Target, ORF26 from Fowl aviadenovirus A: MLPPIGCDRLPEFDVVCPRDWIGFQSKCYYFSESESNWSEAEKFCRQQEAELAVPRSEEEKEFLLRQCGTGTNWLGVTRKSKDGADWVDASYDDYVPWYEIRGGGDCVYLNGDRVTSAYCDTQKLFVCSCQDSYSYWLENK

Starting binder, a 113-residue nanobody: DVQLVESGGGLVQPGGSLRLSCAASESITDRMSLAWYRQGPGEQRELVAVIQGGGSKNYADSVKGRFTISRDNAKNMVYLLMSNLRPEDTAVYYCNRGKKPPWGQGTQVTVSS

Predicted structure:
Amino acid sequence: MLPPIGCDRLPEFDVVCPRDWIGFQSKCYYFSESESNWSEAEKFCRQQEAELAVPRSEEEKEFLLRQCGTGTNWLGVTRKSKDGADWVDASYDDYVPWYEIRGGGDCVYLNGDRVTSAYCDTQKLFVCSCQDSYSYWLENK
Amino acid sequence: DVQLVESGGGLVQPGGSLRLSCAASESITDRMSLAWYRQGPGEQRELVAVIQGGGSKNYADSVKGRFTISRDNAKNMVYLLMSNLRPEDTAVYYCNRGKKPPWGQGTQVTVSS
Repeated sequence: MLPPIGCDRLPEFDVVCPRDWIGFQSKCYYFSESESNWSEAEKFCRQQEAELAVPRSEEEKEFLLRQCGTGTNWLGVTRKSKDGADWVDASYDDYVPWYEIRGGGDCVYLNGDRVTSAYCDTQKLFVCSCQDSYSYWLENK
Repeated sequence: DVQLVESGGGLVQPGGSLRLSCAASESITDRMSLAWYRQGPGEQRELVAVIQGGGSKNYADSVKGRFTISRDNAKNMVYLLMSNLRPEDTAVYYCNRGKKPPWGQGTQVTVSS
């Protein structure tokens, strides 16, 4: 039922993000309207075939902070207790922030103009992210 | 524990280039973040560049566009290519898997005419 695809044919990209998701650079973002603890937020994002967002550039970090405004939003960064980096991302790769993460909690969130950590059981909004459909197609062709 | 040994520092004129190397004692994987830090006289150690697990790269504002971090997992090496060097880049440069001790001896970079 899919249309035939030739060797050089590009897919149609009229819509690169799901409905109600916001595009920024090669990703799509969902900003939740309901609060949850960190584990529930991570699970929600995975059910959408996404992950809690992880800043990978200063531009992305600034975008996320602007979008969240005065809210508090979970990110996909948690404290690692073993040797190596202090933090890991949602795929459990090492994560070394180029920016300060304040607080002594194990779960990281956007907090106004800064990034902070808190106990993972607290209730916060959250941000999911995934590749846009064009970027996904490029990596899987 | 991965032990990291820095080399490649030296004296260089302003505007010059230098490549620092960091040799790892065991296999480097794509899941590791590896970073370069520097410490000038009487200053705190600061992050210069990191190549993150998963491949993304981040740089301090003061070095963006001039420095490039890279790694070669097959050779267990991390590199910092420094271009258009300035006197304020003078420091001891350290390679590490995060901010945690132990730190190596570092490699001195001096930018002076």

The site consisted mostly of target loops, including R56 and an aspartate-rich stretch from K80 to W98. The binder approached it with all three CDRs and framework residue L47. Residues are numbered sequentially along each chain, not by an antibody scheme. All structures and binding effects were computed, and none was measured.

The first candidate, Q52Y+S56I in CDR2, gave a large predicted loss against the starting design. Binder Q52 had hydrogen-bonded to the backbone of target V96, and S56 had rested against target R56. The candidate had no reliable pose, so the substitutions could not be assessed separately.

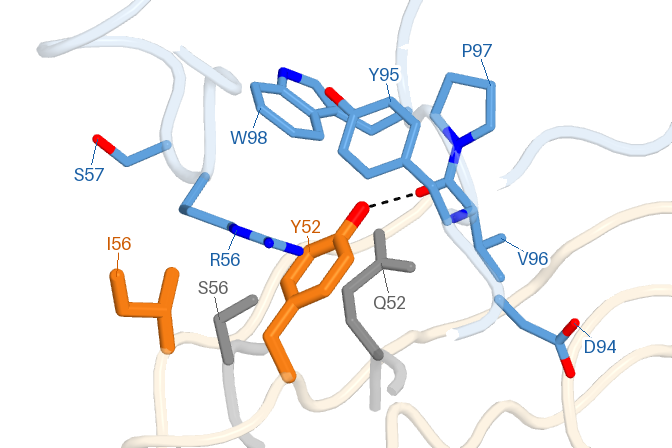
Q52Y+S56I near target R56 and V96, with old side chains gray, new ones orange and target residues blue. Dashes in these pictures mark polar contacts in a single prediction; the description keeps to bonds found in a majority of the models.

With G53A, predicted affinity rose sharply. The CDR2 glycine had only grazed the target, whereas alanine packed against target D93. In CDR3, R97 and K100 also gained packing against target D94 and D86. The added methyl group probably filled a small gap and may have steadied the loop. This candidate became the running best.

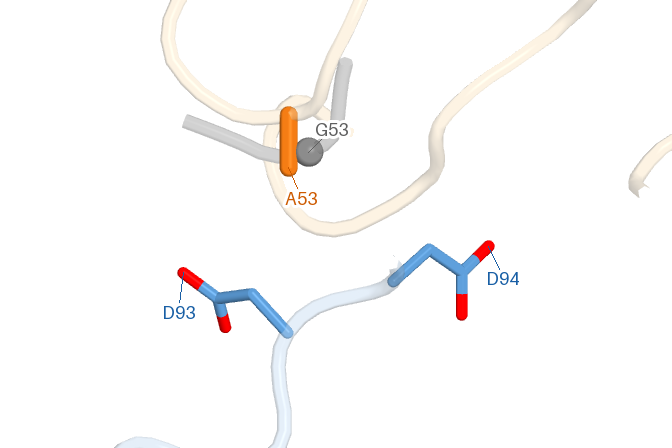
G53A beside target D93 and D94.

S33T+N58E made predicted binding much weaker and yielded no dependable pose. Binder S33 had hydrogen-bonded to target D94 and packed against D94 and V96, while N58 had lain against target W98. A branched side chain may have crowded position 33, or glutamate may have suited the acidic surface poorly.

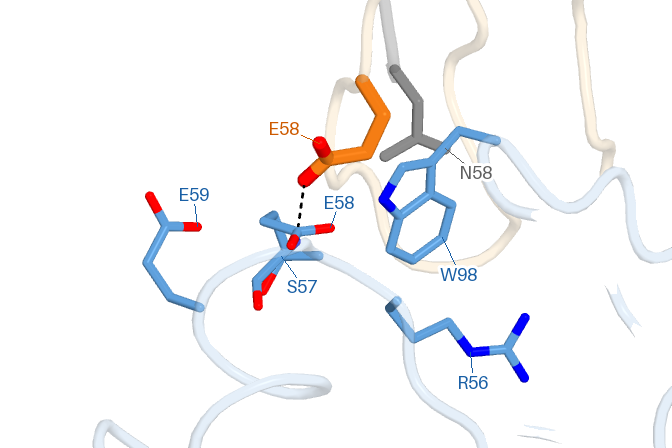
N58E near target R56, E58 and W98.

S33N alone also produced a large predicted loss, with no credible placement on the target. Asparagine can form hydrogen bonds as serine does, but it is larger, which suggested little spare room against target D94 and V96.

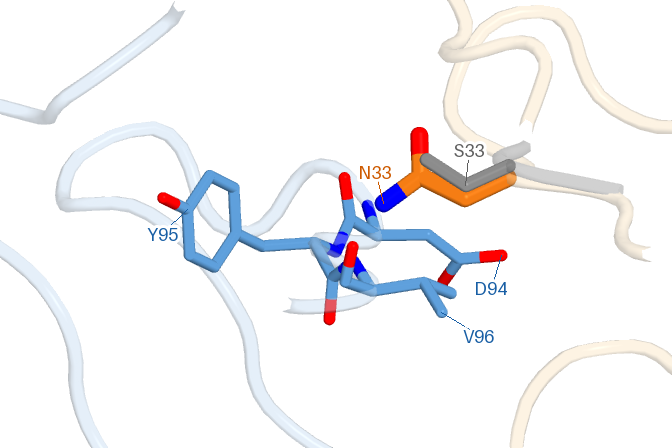
S33N laid onto the earlier design's pose, beside target D94 and V96.

A predicted gain followed from S33A+K100R, which became the running best. Binder A33 lost the hydroxyl's hydrogen bond but kept the backbone bond to target D94 and the packing against D94 and V96, so the hydroxyl appeared dispensable. R100 only brushed target D86 in this model, where lysine had packed against it. These contacts did not explain the gain.

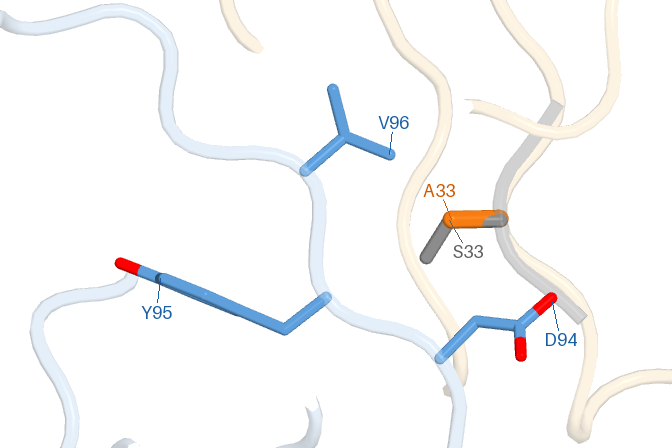
S33A beside target D94, Y95 and V96.

Predicted affinity fell steeply with A33H+Q52W, and the pose became uncertain. Rings replaced both the closely packed alanine and the glutamine that had contacted target Y95 and bonded to the V96 backbone. Crowding at either position was plausible.

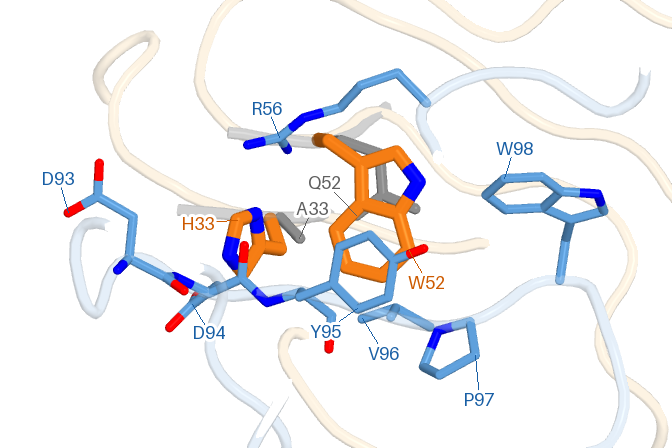
A33H+Q52W laid onto the earlier design's pose, near target D94, Y95 and V96.

V50Q caused a large predicted loss. Binder V50 had made a hydrophobic contact with target V96, and the glutamine variant could not be placed reliably. A longer, polar side chain probably fitted poorly against this nonpolar patch.

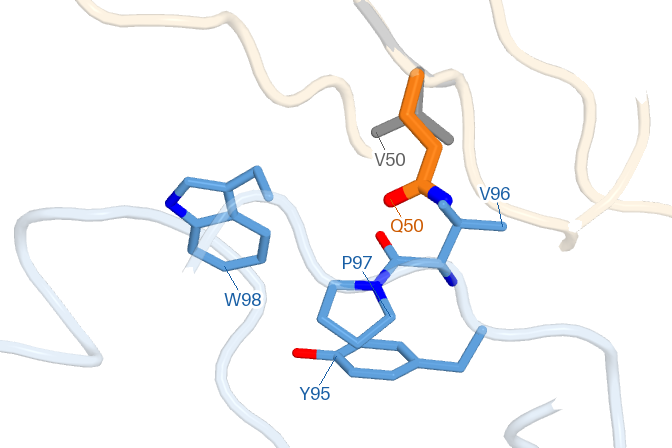
V50Q laid onto the earlier design's pose, near target V96 and W98.

For A53H+K99R, predicted binding was much weaker. Binder H53 still packed against target D93 and added a hydrogen bond to it, while R99, like the lysine before it, remained at the fringe near target D86. The contacts did not account for the loss, although the ring may have been costly to fit where a methyl group had sufficed.

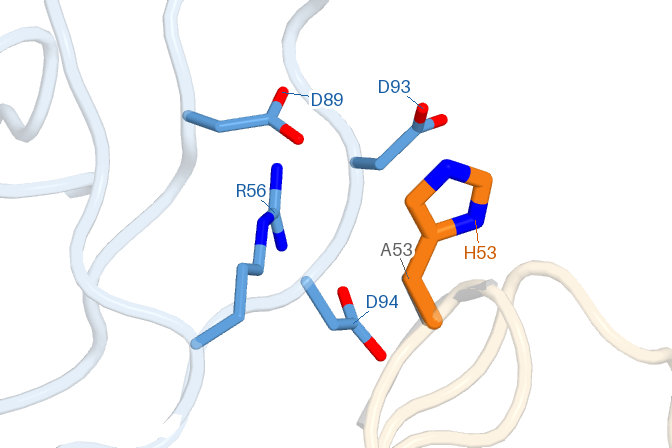
A53H near target D89, D93 and D94.

R31K+K99N left predicted affinity essentially unchanged, and the running best was retained. In CDR1, lysine lost the arginine's salt bridge to target D93 but preserved the packing there and the backbone-to-backbone hydrogen bond with target D94. Binder position 99 stayed peripheral. The salt bridge therefore seemed not to be essential.

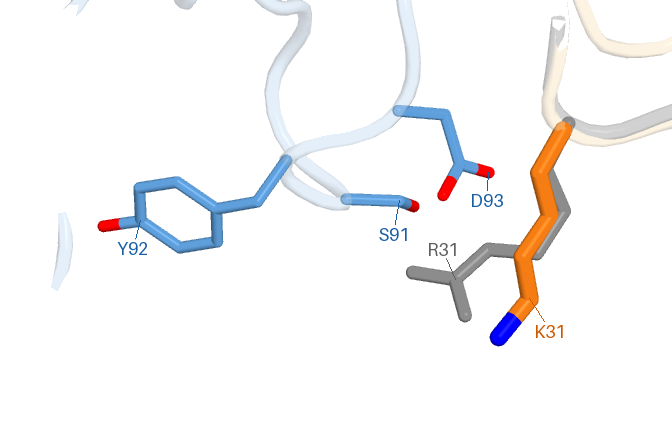
R31K beside target S91, Y92 and D93.

R31I+N58S resulted in a large predicted loss and no trustworthy pose. Isoleucine replaced the charged partner of target D93 with a branched hydrocarbon. Serine shortened binder N58, which had bonded to the backbone of target R56 and packed against target W98. Either change could have been responsible.

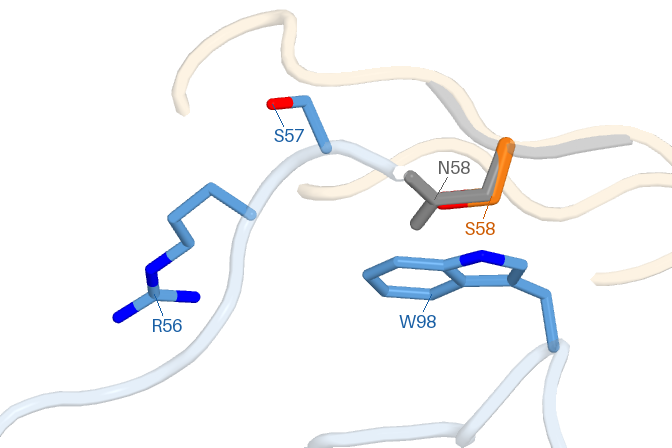
N58S laid onto the earlier design's pose, near target R56 and W98.

With M32H+G98V, predicted affinity dropped markedly. Binder position 32 hardly touched target D94 before or after, while V98 gained packing against target D86 and Q52 against target V96. The extra contacts left the loss unexplained. Replacing the methionine or the flexible glycine may have disturbed the binder's own loops.

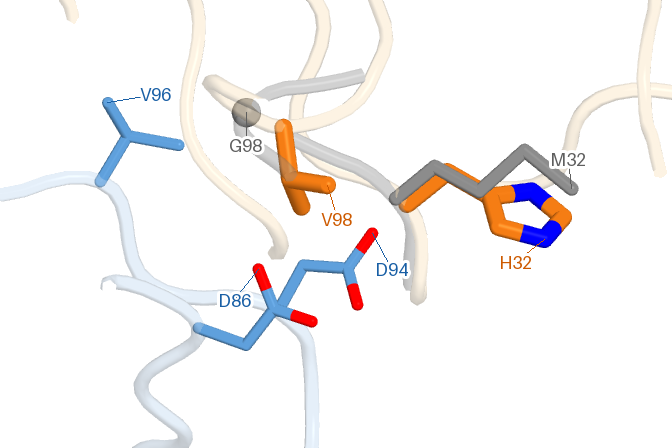
M32H+G98V near target D86, D94 and V96.

R31N+Y59T weakened predicted binding. Binder N31 kept the packing against target D93 and the backbone bond with D94 but lacked the salt bridge, and position 59 had no consistent target contact in either form. Because lysine had lost the same bridge without an evident penalty, the cause may instead have been the missing positive charge or a structural role of Y59.

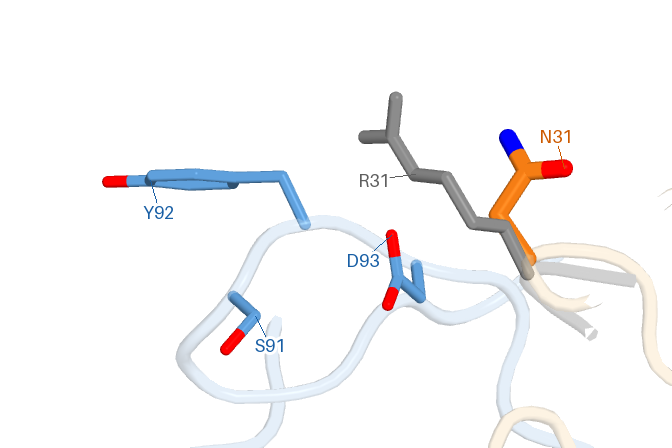
R31N beside target S91, Y92 and D93.

Q52I on its own gave a large predicted loss, with no settled pose. Isoleucine cannot supply the side-chain hydrogen bond that binder Q52 made to the backbone of target V96. The earlier candidates with tyrosine or tryptophan here were also consistent with a need for the flexible amide.

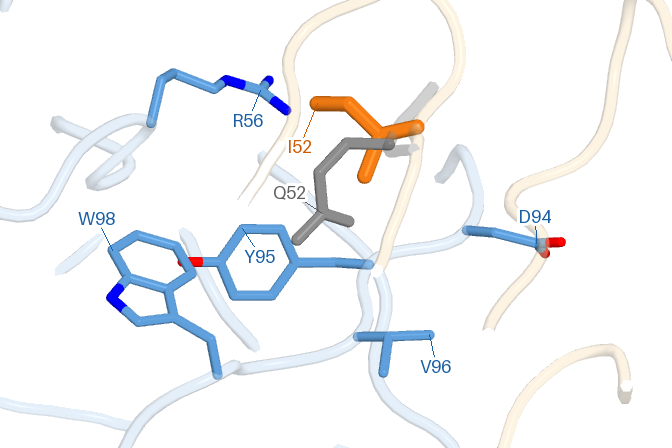
Q52I laid onto the earlier design's pose, near target Y95 and V96.

Predicted binding was stronger with S56Y+K99E, which became the running best. Binder S56 had by then made only slight contact with target R56, whereas tyrosine packed against it, as aromatic rings often do with arginine. E99 remained marginal near target D86, and Q52 lost its packing against target Y95. The tyrosine was the likelier source of the gain, though this pair did not isolate it.

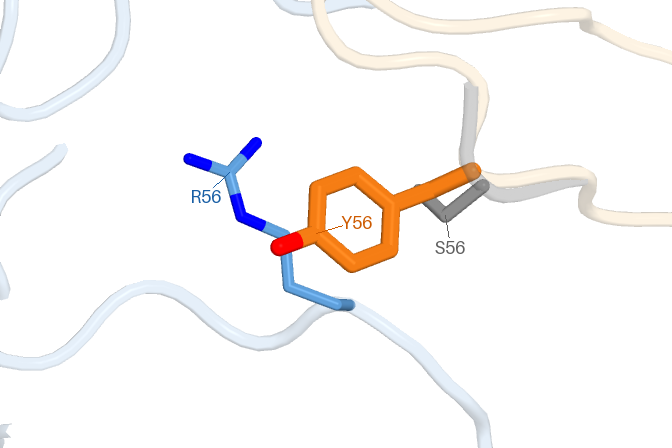
S56Y beside target R56.

Y56G led to a large predicted loss. Glycine made no consistent target contact, and a new hydrogen bond from binder R31 to the backbone of target S91 did not compensate. This single substitution supported the value of packing against target R56, although glycine may also have loosened CDR2.

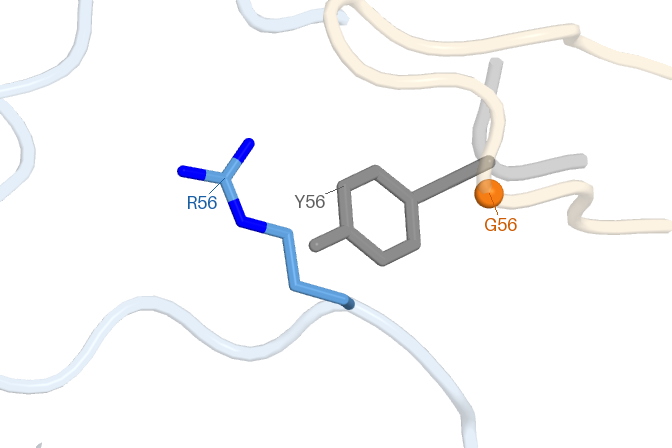
Y56G beside target R56.

Predicted affinity also fell with R31K+Y56T. Binder K31 retained all the arginine's contacts, this time including the salt bridge to target D93, but T56 scarcely reached target R56. Since R31K had appeared in a neutral candidate, loss of the ring was the more probable cause.

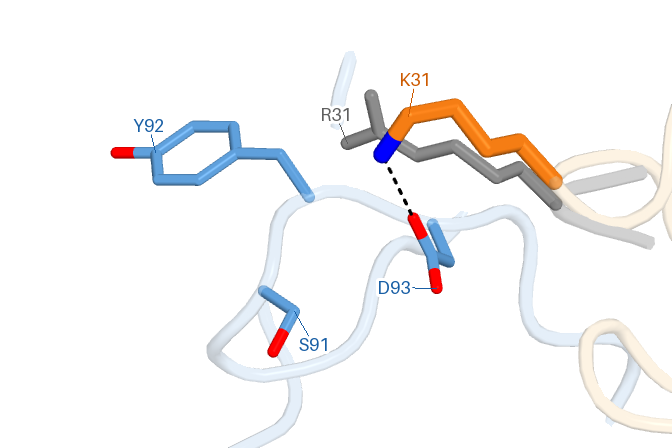
R31K beside target S91, Y92 and D93.

Y56M+R100G produced a large predicted loss and no reliable pose. It removed both the ring against target R56 and binder R100, which in the running best formed salt bridges with target D83 and D86. Their separate contributions could not be resolved.

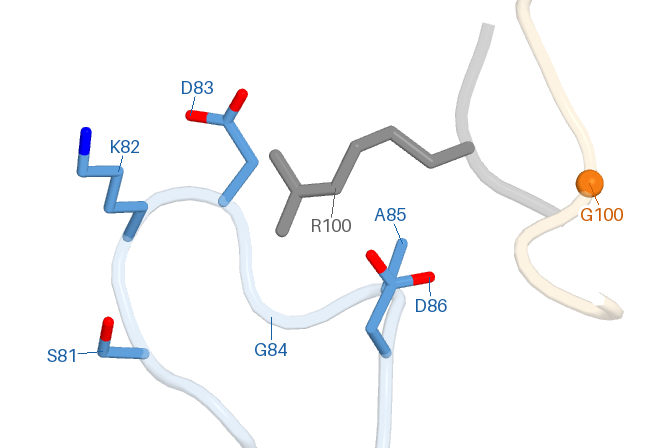
R100G laid onto the earlier design's pose, near target D83 and D86.

The best design overall carried S33A+G53A+S56Y+K99E+K100R. Its predicted binding was much stronger than that of the starting design, and its interface was modelled with confidence.

Final binder: DVQLVESGGGLVQPGGSLRLSCAASESITDRMALAWYRQGPGEQRELVAVIQAGGYKNYADSVKGRFTISRDNAKNMVYLLMSNLRPEDTAVYYCNRGERPPWGQGTQVTVSS

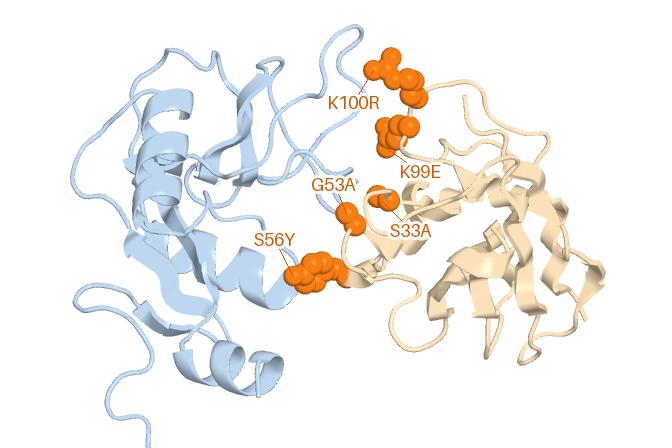
The whole final complex, with the target pale blue, the binder pale orange and side chains that differ from the start as orange spheres.

The predictions favored a close fit along target D93 to W98. This meant alanine at binder positions 33 and 53, glutamine at 52 to bond with the target V96 backbone, and hydrophobic valine at 50 against its side chain. Binder L47 and N58 covered target W98, with N58 also bonding to the target R56 backbone, and tyrosine at binder position 56 packed against that arginine. Positive side chains met the target's aspartates: arginine or lysine at binder position 31 for D93, R97 for D94, and R100 for D83 and D86. R97 was never varied, and position 99 accepted varied chemistry.

The predictions disfavored residues larger than serine at binder position 33, glutamine at 50, replacement of Q52 and small residues at 56. Histidine at 53 and changes at 32, 58 and 98 also accompanied predicted losses, but only in paired substitutions, so the evidence against each was less direct.